Q: What is the starting point, and how does the design sit on its target?
The target, a DjlA co-chaperone N-terminal domain from an unclassified Riflebacteria bacterium: MFLKDLNANQQKLFLGLAKELIEADKRITDHEIAMIASLSGEMGQPEMICNPSDEVLEAFFPDKVSRVAVMLELIGLSACDGDFSIEEDKVINRLKKVFGMKDKELNACRKWVQKLYKTYAEAAKLFK
The starting binder, 93 residues: GLSKKEVKEKLRDFYKEEVDYLKEKGEIDDEQYDVAKKFLKDLFDSDEYPLVAMYDFKESIEKLKKKNGDKNYKSLYKLQARLYFYFFDFGLI

This is the structural model for those sequences.
Amino acid sequence: MFLKDLNANQQKLFLGLAKELIEADKRITDHEIAMIASLSGEMGQPEMICNPSDEVLEAFFPDKVSRVAVMLELIGLSACDGDFSIEEDKVINRLKKVFGMKDKELNACRKWVQKLYKTYAEAAKLFK
Amino acid sequence: GLSKKEVKEKLRDFYKEEVDYLKEKGEIDDEQYDVAKKFLKDLFDSDEYPLVAMYDFKESIEKLKKKNGDKNYKSLYKLQARLYFYFFDFGLI
């Protein structure tokens, strides 16, 4: 959805951050990490960039469009019907700080993802 | 790289194994397992539009919650979110 708005290095960083976020739930994370790594390699991505510094994150996401895009993708990946784990929130809250996002802005991103899921549920009824 | 069809086949095989693993480890019960298996069949093995499969899965989870109450449904919601990500964000749809 918004991954196409990211360049190749931003996509590698997203995949590394996604891995960190998924690893917060170790039980499911082991299989999902293997799948993400497989898809990344099979889709021609050279590799994930794992454990980036705050300086790397600032440098590779310099504009509001790229910062919001990666945040929405990570929020979408982590969403469990409004219940985020504290561990998954660590990745999202780190990026909030690195990107200089205000609480209001992050909450707007979370609400937009929830509305998107509700909108898909409404559209699904039209196909029944 | 892999074709859209080949990526879908790999995801199907991976998540069929994941659902079996969750059942074997006791992370999901028999009813949750049946709901998850139907979701994967509707999503990967039918001509149904993927949004309908996503909706039917969410409705099935809500019916289980109404019937059984205080069970943990986190694994089913995680499954939906991950497959939503691959189908709509990774562009498999």

A: The binder is a small protein with four helices, and its starting placement is unsettled: no pose is trustworthy enough to say which residues touch the target. Structures and outcomes here are computed, not measured; each effect on binding is a judgment drawn from how a structure prediction model rates the interface. Whether any version really binds is unknown. Each step alters the incumbent, the best design so far.

Q: The first step makes two substitutions, Lys10 to Asn in helix 1 and Glu59 to Arg in helix 3. What happens?

A: Neither original residue has a dependable contact to lose. The predicted effect is neutral, so the incumbent stays as it is. One substitution removes a positive charge and the other turns a negative charge positive, but without a reliable pose the contacts cannot explain the result.

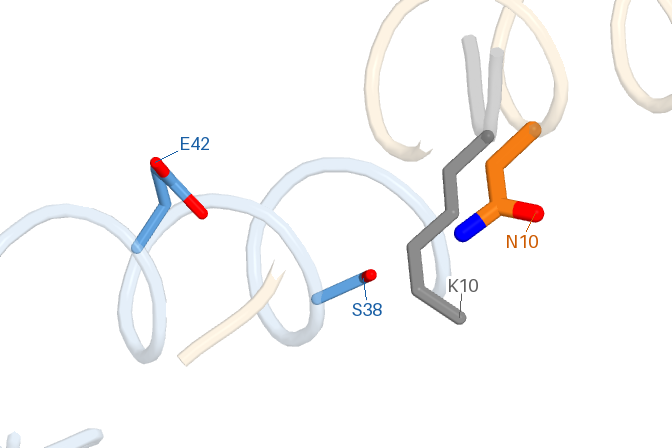
Binder Lys10 to Asn, with the old side chain gray, the new one orange, and target residues Ser38 and Glu42 blue. In every panel, a dashed line is a polar contact in that particular model; only those that persist from model to model count as bonds in the text.

Q: Next come Leu11 to Met and Tyr21 to Trp in helix 1, Asp56 to Asn in helix 3, and Arg82 to His in helix 4. How do they fare together?

A: The old residues again have no dependable contacts. The predicted effect is negative, and all four substitutions are dropped. The new side chains have no settled placement either, so nothing here shows which one matters.

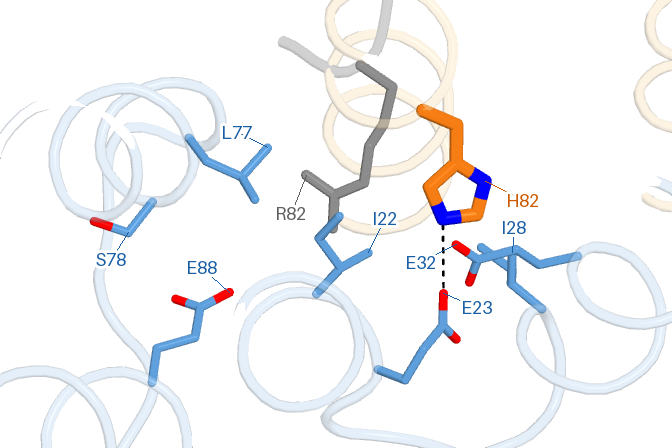
Binder Arg82 to His, near target residues including Ile28, Glu32 and Leu77.

Q: What about Val7 to Ile in helix 1 with Asp89 to Glu in helix 4?

A: Both start without a reliable contact. The predicted effect is positive, and the pair is carried forward. A pose now emerges: Ile7 rests on the target's Leu39, and Glu89 lies against Leu3, although the target's Glu73, also negative, is close by. Both new side chains are one carbon longer, which may help them reach the surface. The two arrive together, so neither can claim the gain.

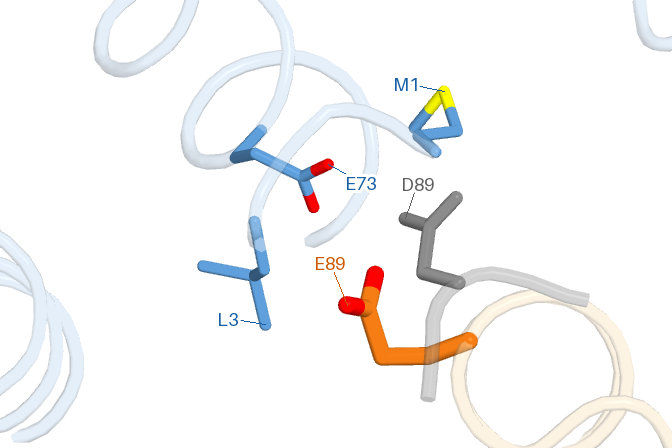
Binder Asp89 to Glu, with target residues Met1, Leu3 and Glu73.

Q: The next step changes two helix 4 aromatics, Phe85 to Trp and Phe88 to Gly. What do they do?

A: Phe85 sits against the target's Met1, Gly76 and Leu77, while Phe88 covers Met1 and Tyr120. The predicted effect is strongly positive, and both substitutions join the incumbent. Trp85 now meets Met1, Leu72, Glu73, Gly76, Val113 and Tyr117, and hydrogen-bonds to Glu73. Gly88 has almost no contact. Tryptophan's larger aromatic surface, which also carries a polar group, probably suits this mixed pocket, though the role of Gly88 is not separated from it.

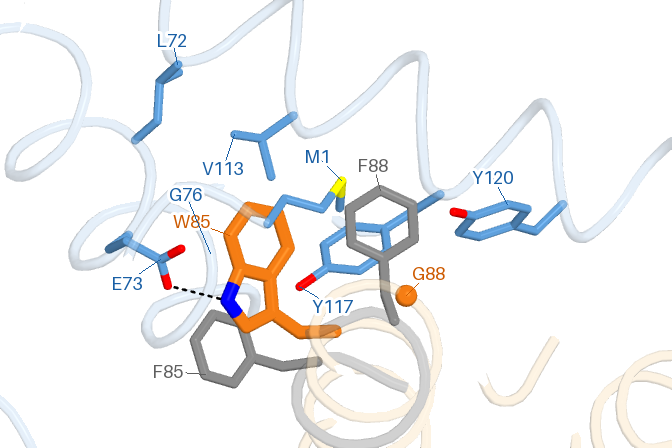
Binder Phe85 to Trp and Phe88 to Gly, with target residues Met1, Leu72, Glu73, Gly76, Val113, Tyr117 and Tyr120.

Q: Now Tyr55 to Asp in helix 3 and Ile93 to Phe at the tail end. Does the interface tolerate them?

A: Tyr55 lies along the target's Ala124, Lys125 and Lys128, and Ile93 touches Tyr120. The predicted effect is negative, so the incumbent keeps Tyr55 and Ile93. Yet Asp55 stays beside the same three residues and forms salt bridges with both lysines, and Phe93 still meets Tyr120. The contacts do not explain the loss; they do show that added salt bridges need not improve a prediction.

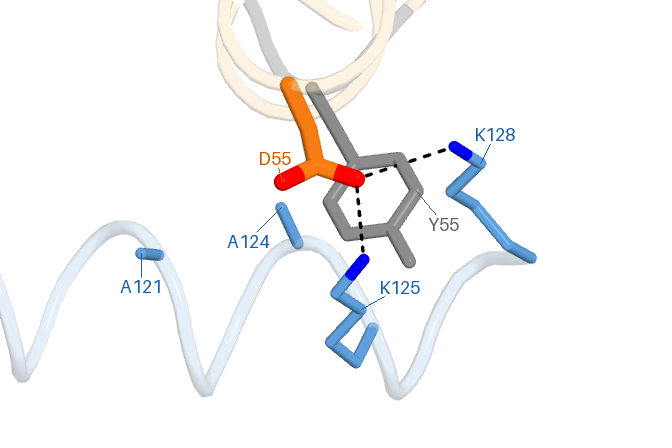
Binder Tyr55 to Asp, with target residues Ala121, Ala124, Lys125 and Lys128.

Q: Four substitutions come next: Phe14 to Tyr, Tyr21 to Ala, Tyr49 to Leu and Trp85 to Tyr. What do they disturb?

A: Phe14 nestles among the target's His31, Glu32 and Met35. Tyr21 hydrogen-bonds to Asp25 and also covers Arg27 and Ile28, Tyr49 touches Phe127, and Trp85 fills the pocket described earlier. The predicted effect is strongly negative, and the set is rejected. Tyr14 keeps its neighbors and gains hydrogen bonds, and Leu49 stays on Phe127. Ala21, however, has no lasting contact, and Tyr85 keeps the Glu73 hydrogen bond but loses much of the packing. Lost side-chain bulk at 21 and 85 is a plausible cause, not an isolated one.

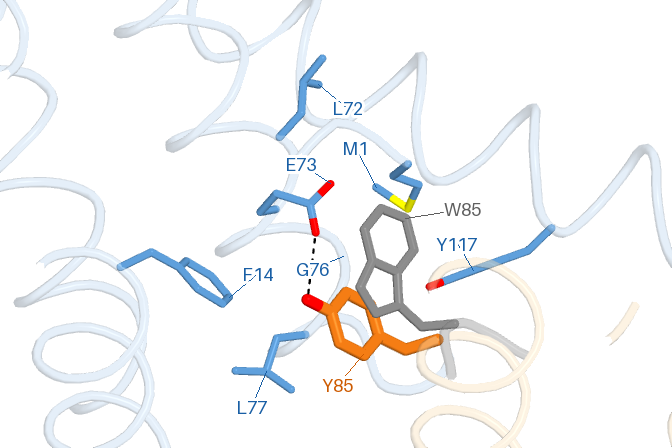
Binder Trp85 to Tyr, with target residues including Met1, Leu72, Glu73, Gly76 and Tyr117.

Q: How about Leu11 to Arg with Gly88 to Gln?

A: Leu11 sits on the target's Met35 and Leu39; Gly88 hardly meets Met1 and Tyr120. The predicted effect is strongly negative, and neither substitution is kept. Arg11 forms a salt bridge with Glu42 and Gln88 leans on Tyr120, but the whole pose shifts, and Ile7 and Lys10 leave Leu39. Putting a charge where a greasy side chain met greasy neighbors may be costly, though Gln88 could share the blame.

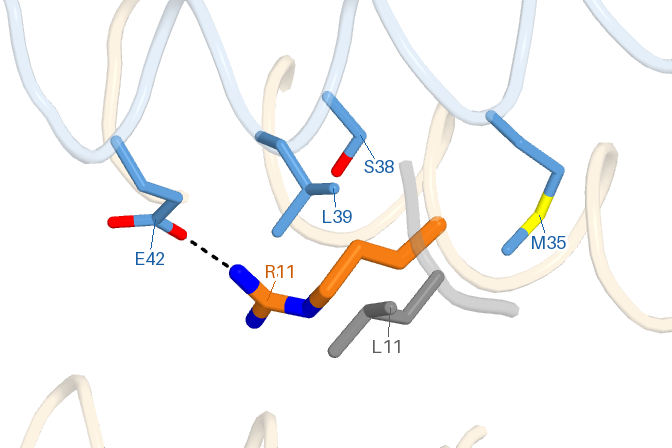
Binder Leu11 to Arg, with target residues Met35, Ser38, Leu39 and Glu42.

Q: The next set is Phe14 to Tyr, Glu17 to Asp, Tyr55 to Phe and Glu89 to Arg. What follows?

A: Phe14 and Tyr55 hold the places already described, and Glu17 only grazes the target's Arg27 and His31. Glu89 hydrogen-bonds to the backbone of Met1 and Phe2. The predicted effect is strongly negative, leaving the incumbent unchanged. Arg89 gains salt bridges with Glu42 and Glu73 but loses those backbone bonds. The pose moves, Tyr14 keeps only His31, and three helix 1 residues come off Leu39. Relieving the like charge at Glu73 evidently does not rescue the group; the lost backbone bonds may be part of the reason.

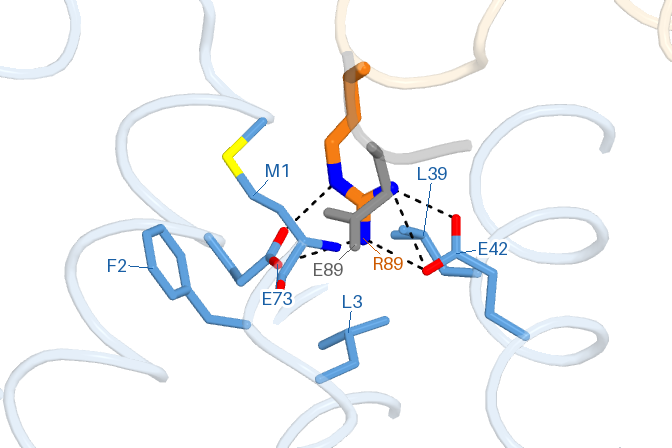
Binder Glu89 to Arg, with target residues Met1, Phe2, Leu3, Leu39, Glu42 and Glu73.

Q: Then Lys16 to Tyr, Glu62 to Lys, Gln80 to Asn and Ala81 to Ser. Do these change much?

A: Lys16 and Glu62 have no lasting contact. Gln80 rests on the target's Phe84, and Ala81 on Ala79 and Phe84. The predicted effect is positive, and all four are carried forward. Tyr16 and Lys62 still touch nothing steadily, Asn80 loosens from Phe84, and Ser81 keeps both neighbors. Elsewhere Tyr55 reaches Ala121 and Lys74 reaches Cys80, while a salt bridge from Glu59 to Lys128 disappears. These small shifts do not clearly account for the gain.

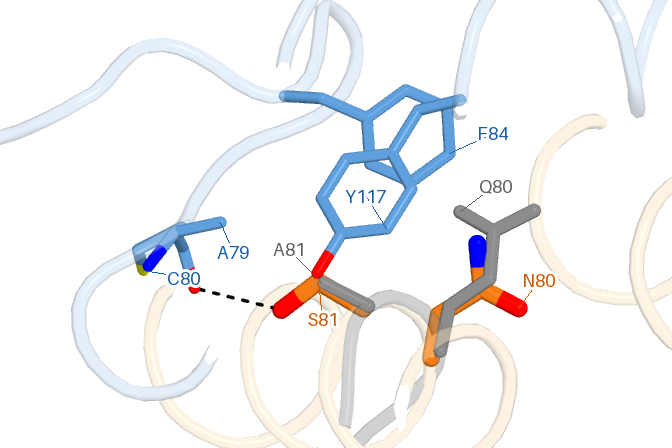
Binder Gln80 to Asn and Ala81 to Ser, with target residues Ala79, Cys80, Phe84 and Tyr117.

Q: What comes of Tyr77 to Asn and Gly88 to Phe?

A: Tyr77 covers the target's Asp81 and Gly82, while Gly88 makes little contact. The predicted effect is negative, so Tyr77 and Gly88 remain. Phe88 does gain Met1, Leu116 and Tyr120, but Asn77 loses its hold entirely. The smaller, more polar Asn probably cannot replace the tyrosine's coverage, and the extra packing at 88 does not make up the difference.

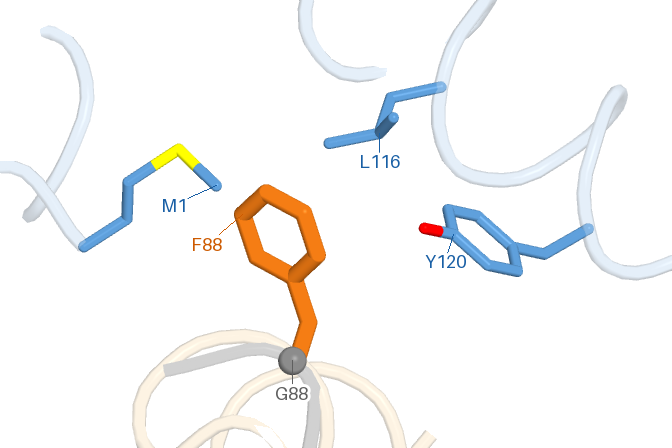
Binder Gly88 to Phe, with target residues Met1, Leu116 and Tyr120.

Q: Glu18 to Asp and Glu89 to Thr are next. Where does that lead?

A: Glu18 just brushes the target's Ile28. Glu89 now hydrogen-bonds to the backbone of Met1, Phe2 and Leu3. The predicted effect is strongly negative, and the incumbent stands. Asp18 gains a salt bridge with Arg27, but Thr89 retains only the Met1 backbone bond, and Tyr21 and Lys25 lose their links to Asp25. The shorter, uncharged Thr likely serves the chain start less well, though both substitutions may contribute.

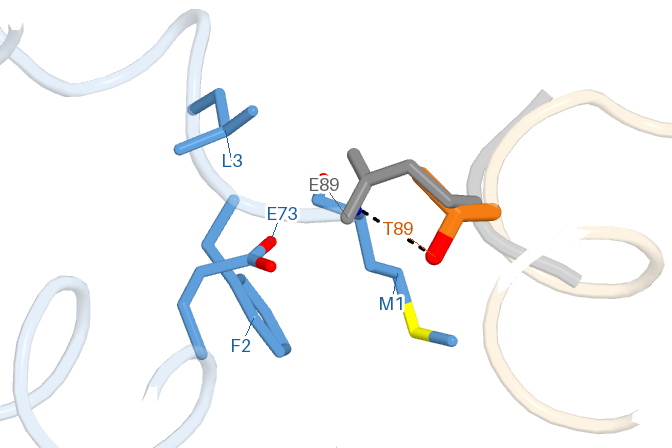
Binder Glu89 to Thr, with target residues Met1, Phe2, Leu3 and Glu73.

Q: How do Phe14 to Leu and Tyr21 to Ile compare?

A: Phe14 still sits among His31, Glu32 and Met35 of the target, and Tyr21 still bonds to Asp25. The predicted effect is strongly negative; both are dropped. Leu14 touches the same three residues, but Ile21 keeps only Ile28. A purely greasy side chain cannot make the hydrogen bond to Asp25, which may explain part of the loss. Several helix 1 contacts with Leu39 vanish as well.

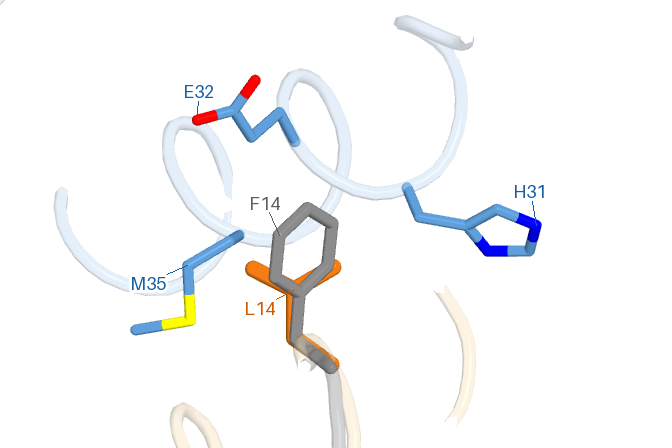
Binder Phe14 to Leu, with target residues His31, Glu32 and Met35.

Q: And if the same positions take charges, Phe14 to Arg and Tyr21 to Glu?

A: The residues replaced have the contacts just described. Again the predicted effect is strongly negative, and the incumbent holds. Arg14 stays near His31 and Met35 and hydrogen-bonds to Thr29, while Glu21 scarcely meets Thr29 and His31. An acid at 21 is probably a poor partner for the target's Asp25, since like charges repel. The salt bridge from Lys25 to Asp25 goes too.

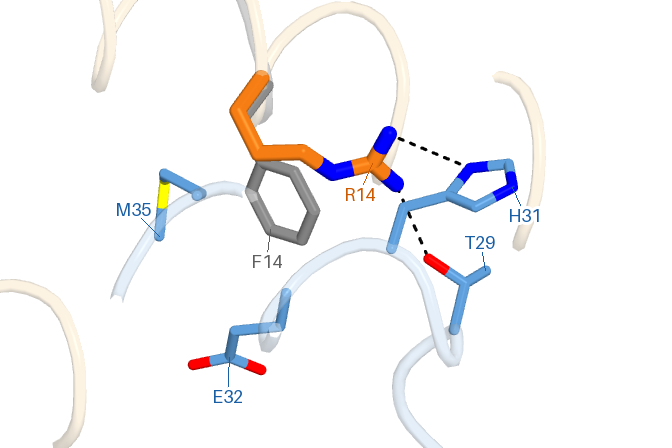
Binder Phe14 to Arg, with target residues Thr29, His31, Glu32 and Met35.

Q: Next are Ile7 to Phe, Tyr77 to Asn, Lys78 to Trp and Ser81 to Met. What becomes of the pose?

A: Ile7 meets the target's Leu39, Tyr77 meets Asp81 and Gly82, Lys78 meets Cys80, and Ser81 meets Ala79 and Phe84. The predicted effect is strongly negative, and none of the four is retained. The model no longer settles on a trustworthy placement, so the new contacts cannot be read and no single substitution can be blamed.

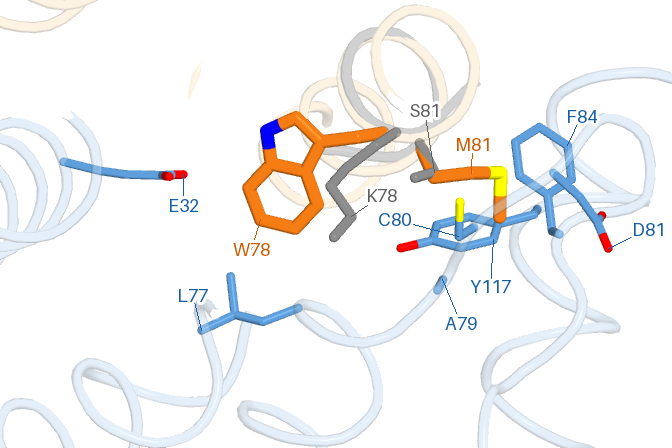
Binder Lys78 to Trp and Ser81 to Met, laid onto the earlier design's pose, with target residues including Leu77, Cys80, Phe84 and Tyr117.

Q: What about Tyr84 to Trp and Ile93 to Leu?

A: Tyr84 lies against the target's Phe84, Tyr117 and Tyr120, and Ile93 against Tyr120. The predicted effect is negative, so Tyr84 and Ile93 stay. Both replacements keep every one of those contacts. The only listed loss is Tyr55's touch on Ala121, too little to explain the result with confidence.

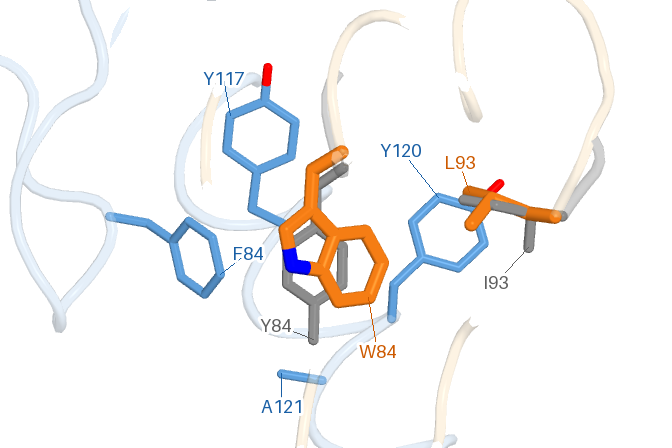
Binder Tyr84 to Trp and Ile93 to Leu, with target residues Phe84, Tyr117, Tyr120 and Ala121.

Q: Now Ile7 to Val, Leu51 to Ser, Tyr55 to Gly and Tyr86 to Gly. What does trimming these do?

A: Ile7 covers the target's Leu39, Leu51 covers Tyr120 and Ala124, and Tyr55 runs from Ala121 to Lys128. Tyr86 hydrogen-bonds to Glu32 and packs against Met35, Ile36 and Leu77. The predicted effect is strongly negative, and the trimmed version is discarded. Val7 and Gly86 lose lasting contact, Ser51 keeps only Ala124, and Gly55 merely grazes it. Missing side-chain surface is the likely common cause, without a ranking among the four.

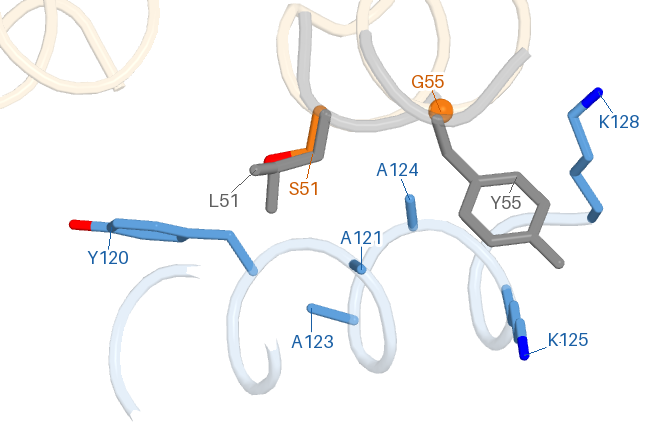
Binder Leu51 to Ser and Tyr55 to Gly, with target residues including Tyr120, Ala121, Ala124, Lys125 and Lys128.

Q: The next step goes the other way on size: Val52 to Tyr, Asp56 to Tyr, Tyr86 to Phe and Glu89 to Phe. Does it help?

A: Val52 touches the target's Phe127 and Lys128, Asp56 has a salt bridge with Lys128, and Tyr86 and Glu89 hold their hydrogen bonds. The predicted effect is strongly negative, so the incumbent is unchanged. Tyr52 moves to Ala124, Tyr56 touches nothing steadily, Phe86 loses the Glu32 bond, and Phe89 keeps only Leu3. The pose shifts as well. Lost polar and charged partners probably outweigh the added aromatic surface.

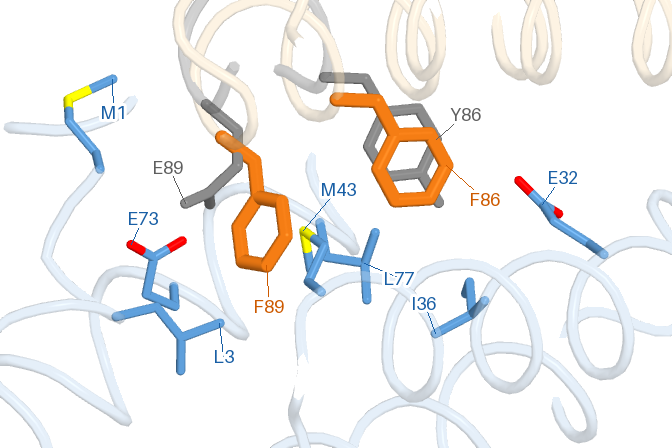
Binder Tyr86 to Phe and Glu89 to Phe, with target residues including Met1, Leu3, Glu32, Ile36 and Glu73.

Q: And Val52 to Ala, Tyr55 to Trp, Ser81 to Lys and Glu89 to His?

A: The four old residues have the contacts already given. The predicted effect is strongly negative, and all four are turned down. Trp55 keeps all of Tyr55's neighbors, but Ala52 hardly touches Ala124 and Lys128. Lys81 swaps Ala79 and Phe84 for Tyr117, and His89 keeps only the Met1 backbone bond. Reduced contact at 52 and fewer hydrogen bonds at 89 are plausible causes, still tangled together.

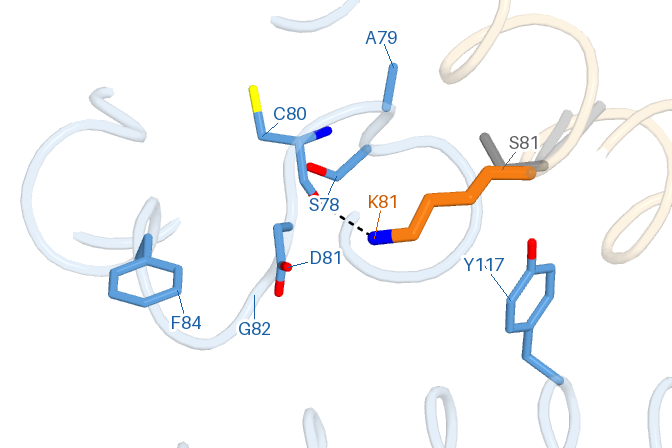
Binder Ser81 to Lys, with target residues including Ala79, Cys80, Phe84 and Tyr117.

Q: Which design is the best overall, then?

A: It is the incumbent left by the step that brings in Tyr16, Lys62, Asn80 and Ser81, on top of Ile7, Glu89, Trp85 and Gly88. Its predicted improvement over the start is large, and its modelled pose is now confident.
The final binder: GLSKKEIKEKLRDFYYEEVDYLKEKGEIDDEQYDVAKKFLKDLFDSDEYPLVAMYDFKESIKKLKKKNGDKNYKSLYKLNSRLYWYFGEFGLI

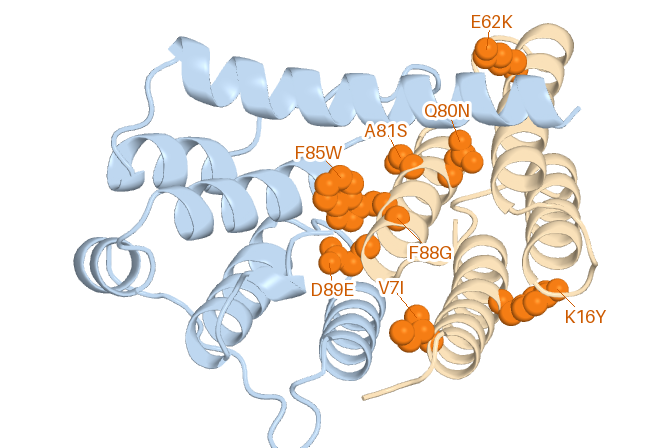
The whole final complex, with the target pale blue, the binder pale orange, and side chains that differ from the start as orange spheres.

Q: What does this target want from a binder?

A: The predictions favor a broad aromatic at 85, where Trp spans Met1 to Tyr117 and bonds to Glu73. Tyr there comes with a large loss, though in a group. Gly88 accompanies the best designs, and neither Gln nor Phe at 88 appears in a better one, but glycine's own effect is never isolated.

At 89, they favor Glu, whose side chain holds the backbone of the target's first three residues. Arg, Thr, Phe and His all lose some or all of those bonds, and every set containing them scores much worse.

On helix 1, greasy side chains at 7 and 11 suit Leu39, with Met35 also beside Leu11. Phe14 suits the patch of His31, Glu32 and Met35, and Tyr21 suits Asp25, Arg27 and Ile28. Tyr86 combines packing with a bond to Glu32, while Tyr77 covers Asp81 and Gly82. On helix 3, Leu51, Val52 and Tyr55 line the target's final helix, and Asp56 pairs with Lys128.

The predictions advise against an acid at 21, a charge at 11, or trimming the contact residues. They also warn against trusting a new salt bridge or extra packing by itself, since several losing sets have them. Most substitutions are tested in groups, so these preferences are leads, not proven rules.